Client: The target is an HTH hxlR-type domain-containing protein: MKIRTVCTCPLEIVHDIMRGKWKTIIVFQLRNGGMGLAELERGIEGITQKMLLQHLGELRAFGLIGKIEPDGYPLRVTYFLTERGEKLLRAVRIMQDIGVEYMLENGQAGILERKGIIPAAEGIPTKK

The starting nanobody, numbered sequentially like the target: EVQLVESGGGLVQAGGSLRLSCVASGISISDSLMAWYRQPPGNERDWVATIVLTKTFYADSVKGRFTVSRDNAKNTLYLQMNSLEPEDTATYYCWDSRGQIWGQGTLVTVSS

Predicted structure:
């Protein structure tokens, strides 16, 4: 992971750290507390364990997440948001809400239900 | 402790109105995705309305009659229910996406 040393805007620093399609998703998955590697992998469609570990390493290096290895290595590794990670989560929550708004406007509520983003219920509009 | 507490339910005649409140504590609901659901007696849970950012969405059965809104300063979600019908009889639940939590529900009974 490379963070630029000359920049014109503080957002460029965060951009370099959050590069790629899964880093915001990883941060969002940790919103309710620590998670193990297998839990994270199951929650992110299309990510490989190799890519997940690489992204976790980069997020840890910037201080956005931490790692606990209490007992039973490697079966009990837990990743969690640091204080800096919690600040970033506030921005990621806004990004998520914008995405949900778009998906609801475009009849994609069924996807939100299947992913557990909204509860299952009768009367939720579905499409395709 | 994170809690959602609904209130405002009761017995009302068809054609009447009620306003439900959902007060959140232990979590901020500002700009959060929040929703109202209802469970008619002996039936599956139905979606009623959702508010996310500045947009609101409604089930077809309640469009034009119900309005969801929120007061971020009071950390409270509202459901204004007008032109109530007996088919609206249900326990109404508030849900918050940020906490992934439900309230305990408030009963609305609409008599003919």
């Amino acid at each position: 992971m490379k963070i630029r040393t000359v920049c014109t805007c503080p957002l460029e620093i965060v951009h370099d750290i959050m590069r790629g399609k899964w880093k915001t998703i990883i941060v969002f998955q940790l919103r309710n507390g620590g998670m193990g590697l297998a839990e994270l992998e199951r929650g992110i469609e299309g990510i490989t364990q190799k890519m997940l570990l690489q992204h976790l390493g980069e997020l840890r290096a910037f201080g956005l997440i931490g790692k606990i290895e209490p007992d039973g290595y490697p079966l009990r590794v837990t990743y969690f948001l640091t204080e800096r990670g919690e600040k970033l989560l506030r921005a990621v929550r806004i990004m998520q809400d914008i995405g949900v708004e778009y998906m609801l406007e475009n009849g994609q509520a069924g996807i939100l239900e299947r992913k557990g983003i909204i509860p299952a219920a009768e009367g939720i509009p579905t499409k395709k | 402790e994170v809690q959602l507490v609904e209130s405002g339910g009761g017995l009302v005649q068809a054609g009447g109105s009620l306003r439900l409140s959902c007060v959140a504590s232990g979590i901020s609901i500002s700009d959060s995705l929040m929703a109202w659901y209802r469970q008619p007696p002996g039936n599956e849970r139905d979606w009623v309305a959702t508010i996310v950012l500045t947009k609101t969405f409604y089930a077809d059965s309640v469009k034009g009659r119900f309005t969801v809104s929120r007061d971020n300063a009071k950390n409270t979600l509202y459901l204004q229910m007008n032109s109530l019908e007996p088919e609206d009889t249900a326990t109404y639940y508030c849900w918050d996406s940020r906490g992934q939590i439900w309230g305990q529900g408030t009963l609305v009974t609409v008599s003919s």

Consultant: All structures and outcomes here are computed predictions, and none comes from an assay.

Client: The binder's Phe57, in CDR2, rests against the target's helical Leu104 and Glu105. Would F57A strengthen the grip?

Consultant: No, the predicted grip weakens sharply, and no reliable binding arrangement emerges. Alanine is probably too short to reach that helix. The starting design remains the incumbent.

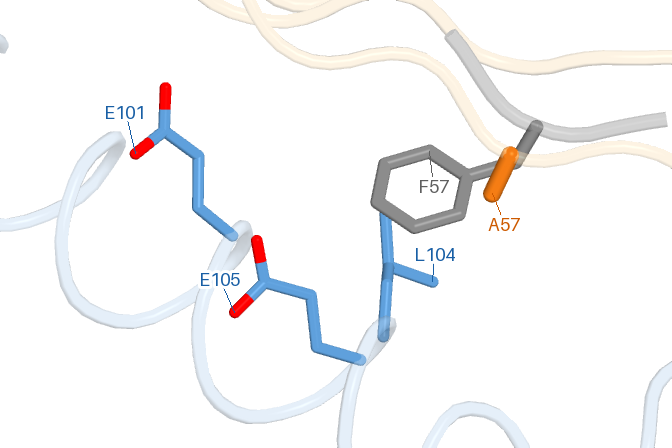
F57A beside target Glu101, Leu104 and Glu105, with the old side chain gray, the new one orange and target residues blue. Only one of the repeated predictions is pictured each time, with dashes for its possible hydrogen bonds; some don't hold up in repeat predictions, and the text doesn't count them.

Client: The binder's Ser30, in CDR1, has no consistent target contact. Does S30N enhance binding?

Consultant: No, predicted binding is essentially unaltered. Asparagine finds no partner either, and binder Arg98 slips off target Arg93 at no evident cost. The incumbent stays.

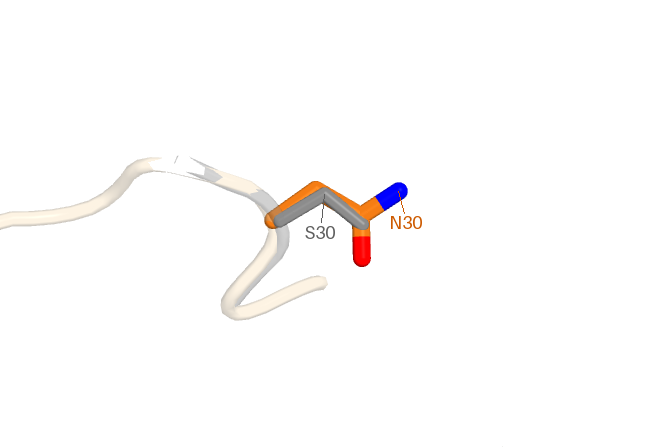
S30N, with no target residue close enough to draw.

Client: The binder's Ser32 in CDR1 grazes target Asp97, and Leu53 in CDR2 lies against Asp97 and Ile98. Its Phe57 covers Leu104 and Glu105, and Trp95 in CDR3 meets Ile118 and Pro119. In which direction does S32H+L53S+F57L+W95I push binding?

Consultant: Steeply downward in the prediction, with no credible pose, so we discard it. Shrinking three hydrophobic contact residues plausibly removes too much packing, but no single mutation can be blamed.

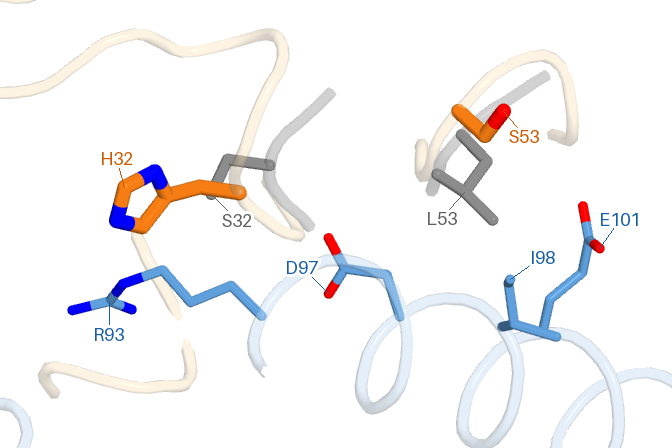
L53S and S32H overlaid on the incumbent's pose, near target Arg93, Asp97, Ile98 and Glu101.

Client: The binder's Ser97, in CDR3, makes no lasting target contact. Would S97G strengthen the grip?

Consultant: Yes, it strengthens predicted binding, and this mutant becomes the incumbent. Gly97 has no steady contact either, but binder Gln100 gains a hydrogen bond to the backbone of target Ile117, while binder Leu33 loses target Ile118. Glycine's flexibility may let CDR3 settle more favorably.

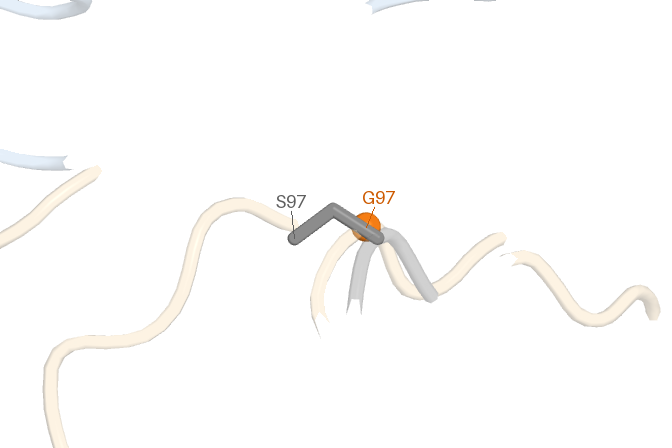
S97G, with no target residue within drawing range.

Client: The binder's Lys55, in CDR2, lies along target Glu101 and Glu105, forming a salt bridge with the latter. Does K55L enhance binding?

Consultant: No, it reduces predicted binding, so the incumbent stands. Leucine touches both glutamates but cannot form the salt bridge, and binder Arg98 loses its packing against target Arg93. In this setting, leucine apparently offers nothing to replace the charge pair.

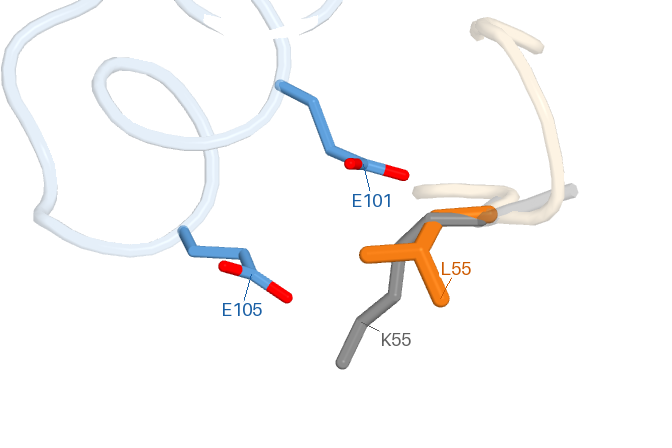
K55L beside target Glu101 and Glu105.

Client: The binder's Thr54, also in CDR2, has no regular partner on the target. In which direction does T54S push binding?

Consultant: Nowhere; predicted binding stays put, as does the incumbent. Serine only brushes target Glu101, so threonine's extra methyl group seems unimportant.

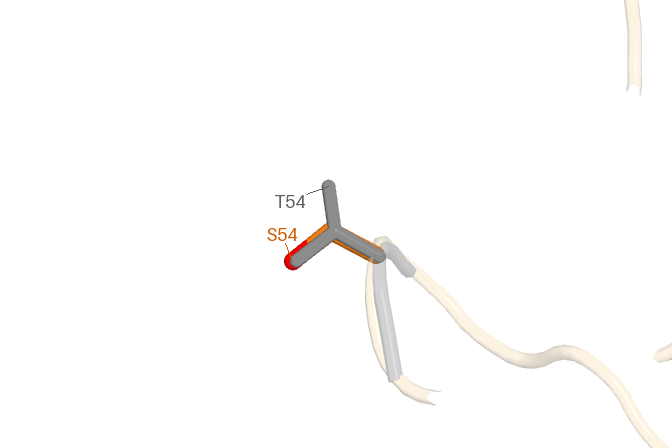
T54S, with no target residue near enough to show.

Client: With Gly97 in place, the binder's Ser30 still lacks a steady contact. Would S30N strengthen the grip now?

Consultant: No, predicted binding stays roughly where it was, and we keep serine. Asn30 remains unpartnered, and an added contact between binder Trp95 and target Ile117 brings no clear benefit.

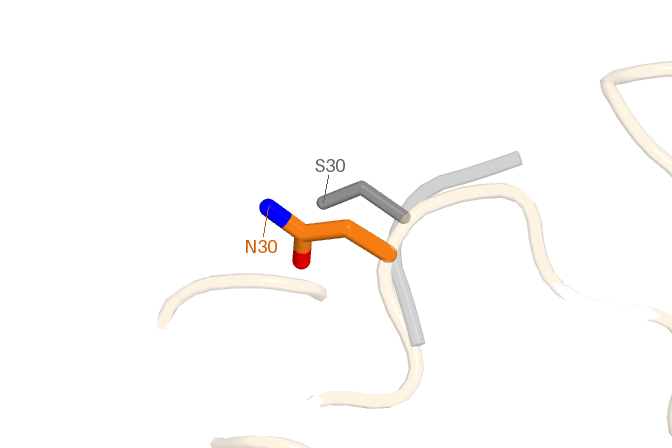
S30N in the Gly97 background, with no target residue in range.

Client: The binder's Thr56, in CDR2, makes no stable target contact. Does the T56I mutant enhance binding?

Consultant: No, modelled binding is about the same, so threonine stays. Isoleucine also misses the target, and extra hydrophobic surface presumably helps little without something to bury it against.

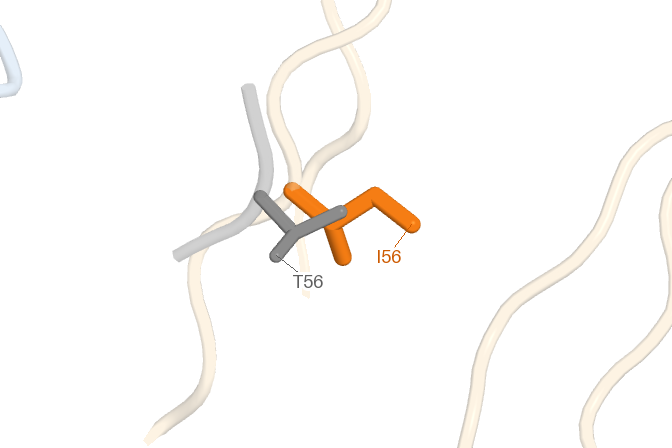
T56I, with no target residue close enough to appear.

Client: Back to the binder's Phe57, against target Leu104 and Glu105. In which direction does F57M push binding?

Consultant: Downward, by the prediction, so the incumbent holds. Methionine keeps Leu104 but loses Glu105. Binder Arg45 also loses a hydrogen bond to the target's Ala120 backbone, although binder Trp47 and Trp95 pick up target Gly123 and Ile117, respectively. Methionine may cover the helix less well than the ring, without adding a polar bond to compensate.

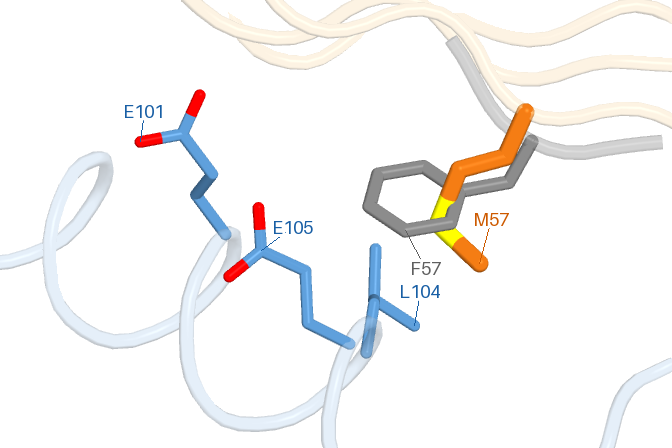
F57M beside target Glu101, Leu104 and Glu105.

Client: The binder's Ser28, in CDR1, has no persistent target contact. Would S28D strengthen the grip?

Consultant: No, the computed grip hardly changes, and neither does the incumbent. Aspartate finds no steady partner, so its charge seems to go unused.

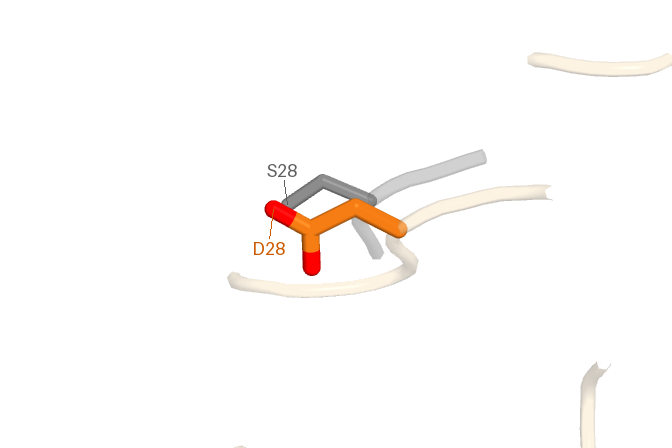
S28D, with no target residue near enough to draw.

Client: The binder's Gln100, in CDR3, hydrogen-bonds to the backbone of Ile117 in a target loop. Does Q100H enhance binding?

Consultant: No, predicted binding is effectively unaltered, and we keep glutamine. Histidine leans against Ile117 instead, which suggests that packing can stand in for the hydrogen bond.

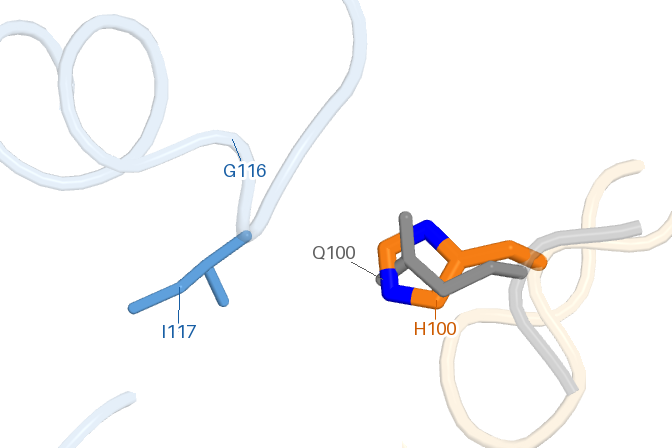
Q100H beside target Gly116 and Ile117.

Client: The binder's Ser28 and Ile29 in CDR1 have no steady contacts, and its Lys55 pairs with target Glu105 while touching Glu101. Its Arg98 in CDR3 lies against target Arg93 and forms a backbone hydrogen bond with it, despite their like charges. In which direction does S28T+I29L+K55L+R98Y push binding?

Consultant: Upward in the prediction, making this the new incumbent. Tyr98 nestles against target Phe28, Arg31 and Arg93, and its backbone bonds to Arg31. The backbones of Thr28 and Leu29 now hydrogen-bond to Arg93, as does binder Ser32. Leu55 touches both glutamates without a salt bridge, and binder Trp95 gains target Ile117.

Replacing a repelling charge with an aromatic ring may help CDR1 close in on Arg93. The mutations arrive together, though, so the credit cannot be assigned to one.

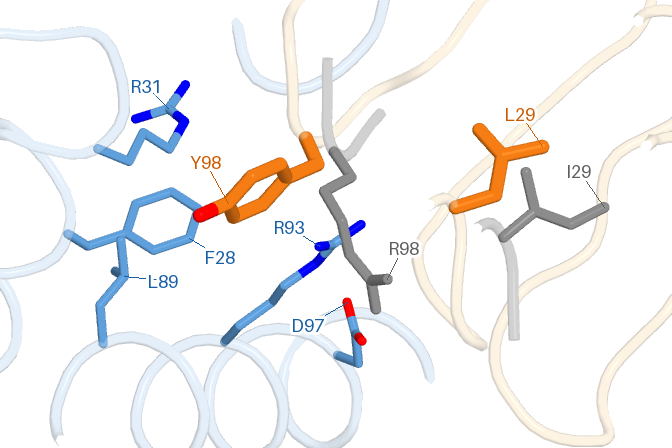
R98Y and I29L near target Phe28, Arg31, Leu89, Arg93 and Asp97.

Client: The binder's Phe57 now touches only target Leu104. Would F57K strengthen the grip?

Consultant: Yes, it strengthens predicted binding and takes over as the incumbent. Lysine hydrogen-bonds to the backbone of Leu104. Its long chain and amino tip probably supply a polar anchor that neither alanine nor methionine can offer, although those are judged in other backgrounds.

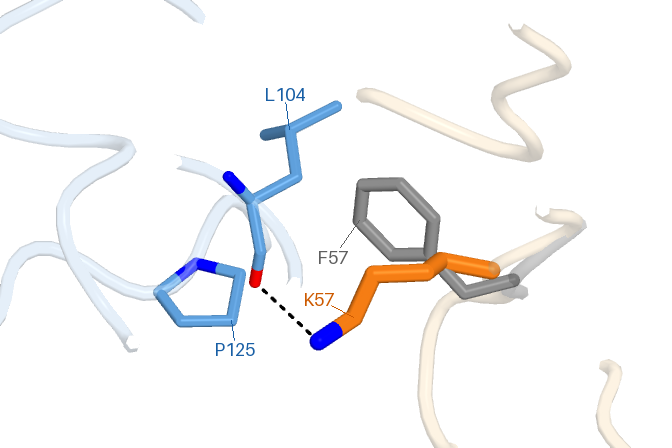
F57K beside target Leu104 and Pro125.

Client: The binder's Leu55 now sits against target Glu101, Leu104 and Glu105. Does the L55K mutant enhance binding?

Consultant: No, it reduces predicted binding, so leucine stays. Lysine touches both glutamates, but loses Leu104 and does not recover its salt bridge. The preference has thus reversed with the surrounding sequence. Lysine seems to win when it pairs with Glu105, and leucine when it reaches Leu104.

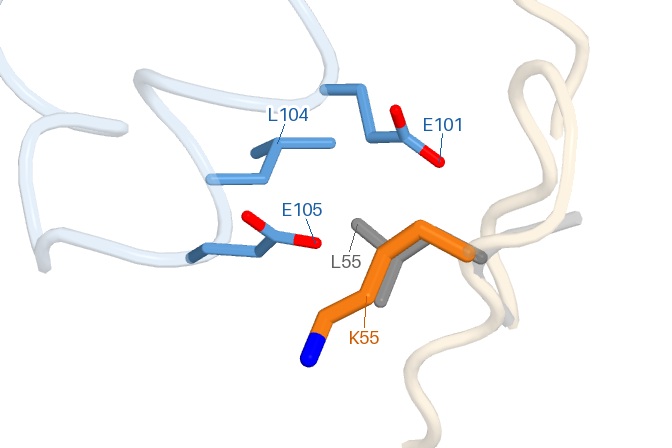
L55K beside target Glu101, Leu104 and Glu105.

Client: The binder's Leu29 bonds through its backbone to target Arg93, and Ser32 hydrogen-bonds to Arg93 and Asp97. Its Leu53 lies against Asp97, Ile98 and Glu101, and its Gly97 skims Arg31. In which direction does L29W+S32I+L53E+G97E push binding?

Consultant: Far downward in the prediction, with no dependable pose, so the incumbent stays. Isoleucine lacks serine's hydroxyl, Glu53 would face two acidic target residues, and the other two mutations add bulk. Any of these could contribute.

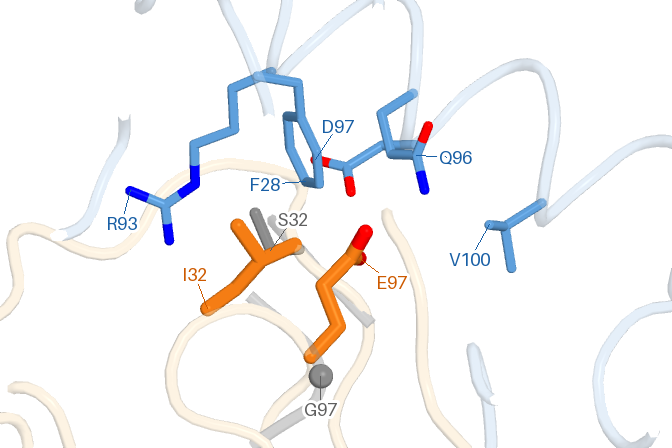
G97E and S32I overlaid on the incumbent's pose, near target Phe28, Arg93, Gln96, Asp97 and Val100.

Client: The binder's Ser30 now just grazes target Arg93. Would S30N strengthen the grip here?

Consultant: No, predicted binding stays about level, so serine remains. Asparagine makes the same glancing contact, probably too marginal to matter.

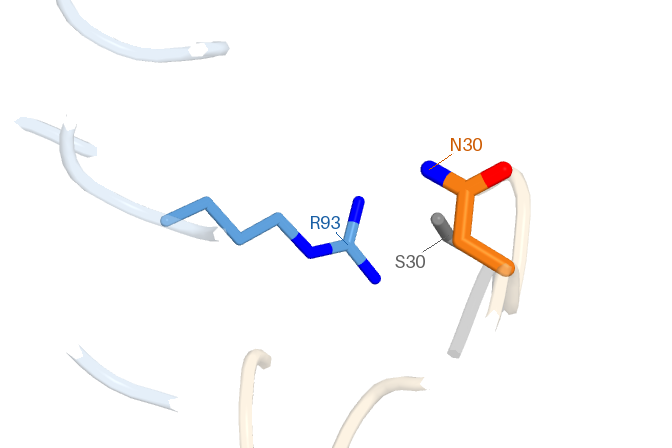
S30N beside target Arg93.

Client: Which design is best overall?

Consultant: The one carrying S28T+I29L+K55L+F57K+S97G+R98Y. Its predicted binding is far better than the starting design's, with moderate confidence in the modelled interface.

Its sequence is: EVQLVESGGGLVQAGGSLRLSCVASGITLSDSLMAWYRQPPGNERDWVATIVLTLTKYADSVKGRFTVSRDNAKNTLYLQMNSLEPEDTATYYCWDGYGQIWGQGTLVTVSS

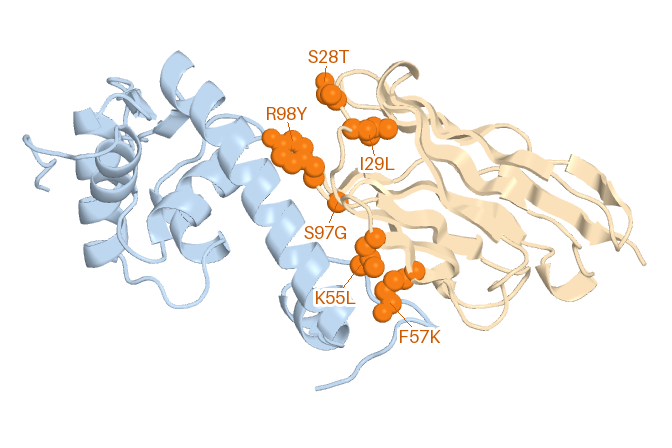
The whole complex, with the target pale blue, the binder pale orange and side chains that differ from the start as orange spheres.

Client: What does this target want from a binder?

Consultant: Along the target helix from Arg93 to Glu105, the predictions favor hydrophobic packing flanked by hydrogen bonds. The binder's Leu33, Val52, Leu53 and Leu55 supply the packing. At one end, its Ser32 hydroxyl and the backbone at 28 and 29 engage Arg93, with aromatic Tyr98 reaching target Phe28 and Arg31, though these gains come as a group. At the other, a long hydrogen-bond donor at binder position 57 reaches the Leu104 backbone. Position 55 depends on context, with leucine favored in the best design.

The target loop from Ile117 to Pro125 is held by the binder's aromatic Tyr37, Trp47, Trp95 and Trp102, and by backbone bonds from its Arg45 and Trp47 to Glu122, although none of these binder residues is mutated alone. Glycine is favored over serine at binder position 97, and glutamine or histidine serves at 100.

The predictions argue against alanine or methionine at binder position 57 and against shrinking several hydrophobic contacts at once. More tentatively, they discourage a positive charge facing target Arg93, or an acid facing Asp97 and Glu101. The single swaps at binder positions 28, 30, 54 and 56 offer no predicted gain.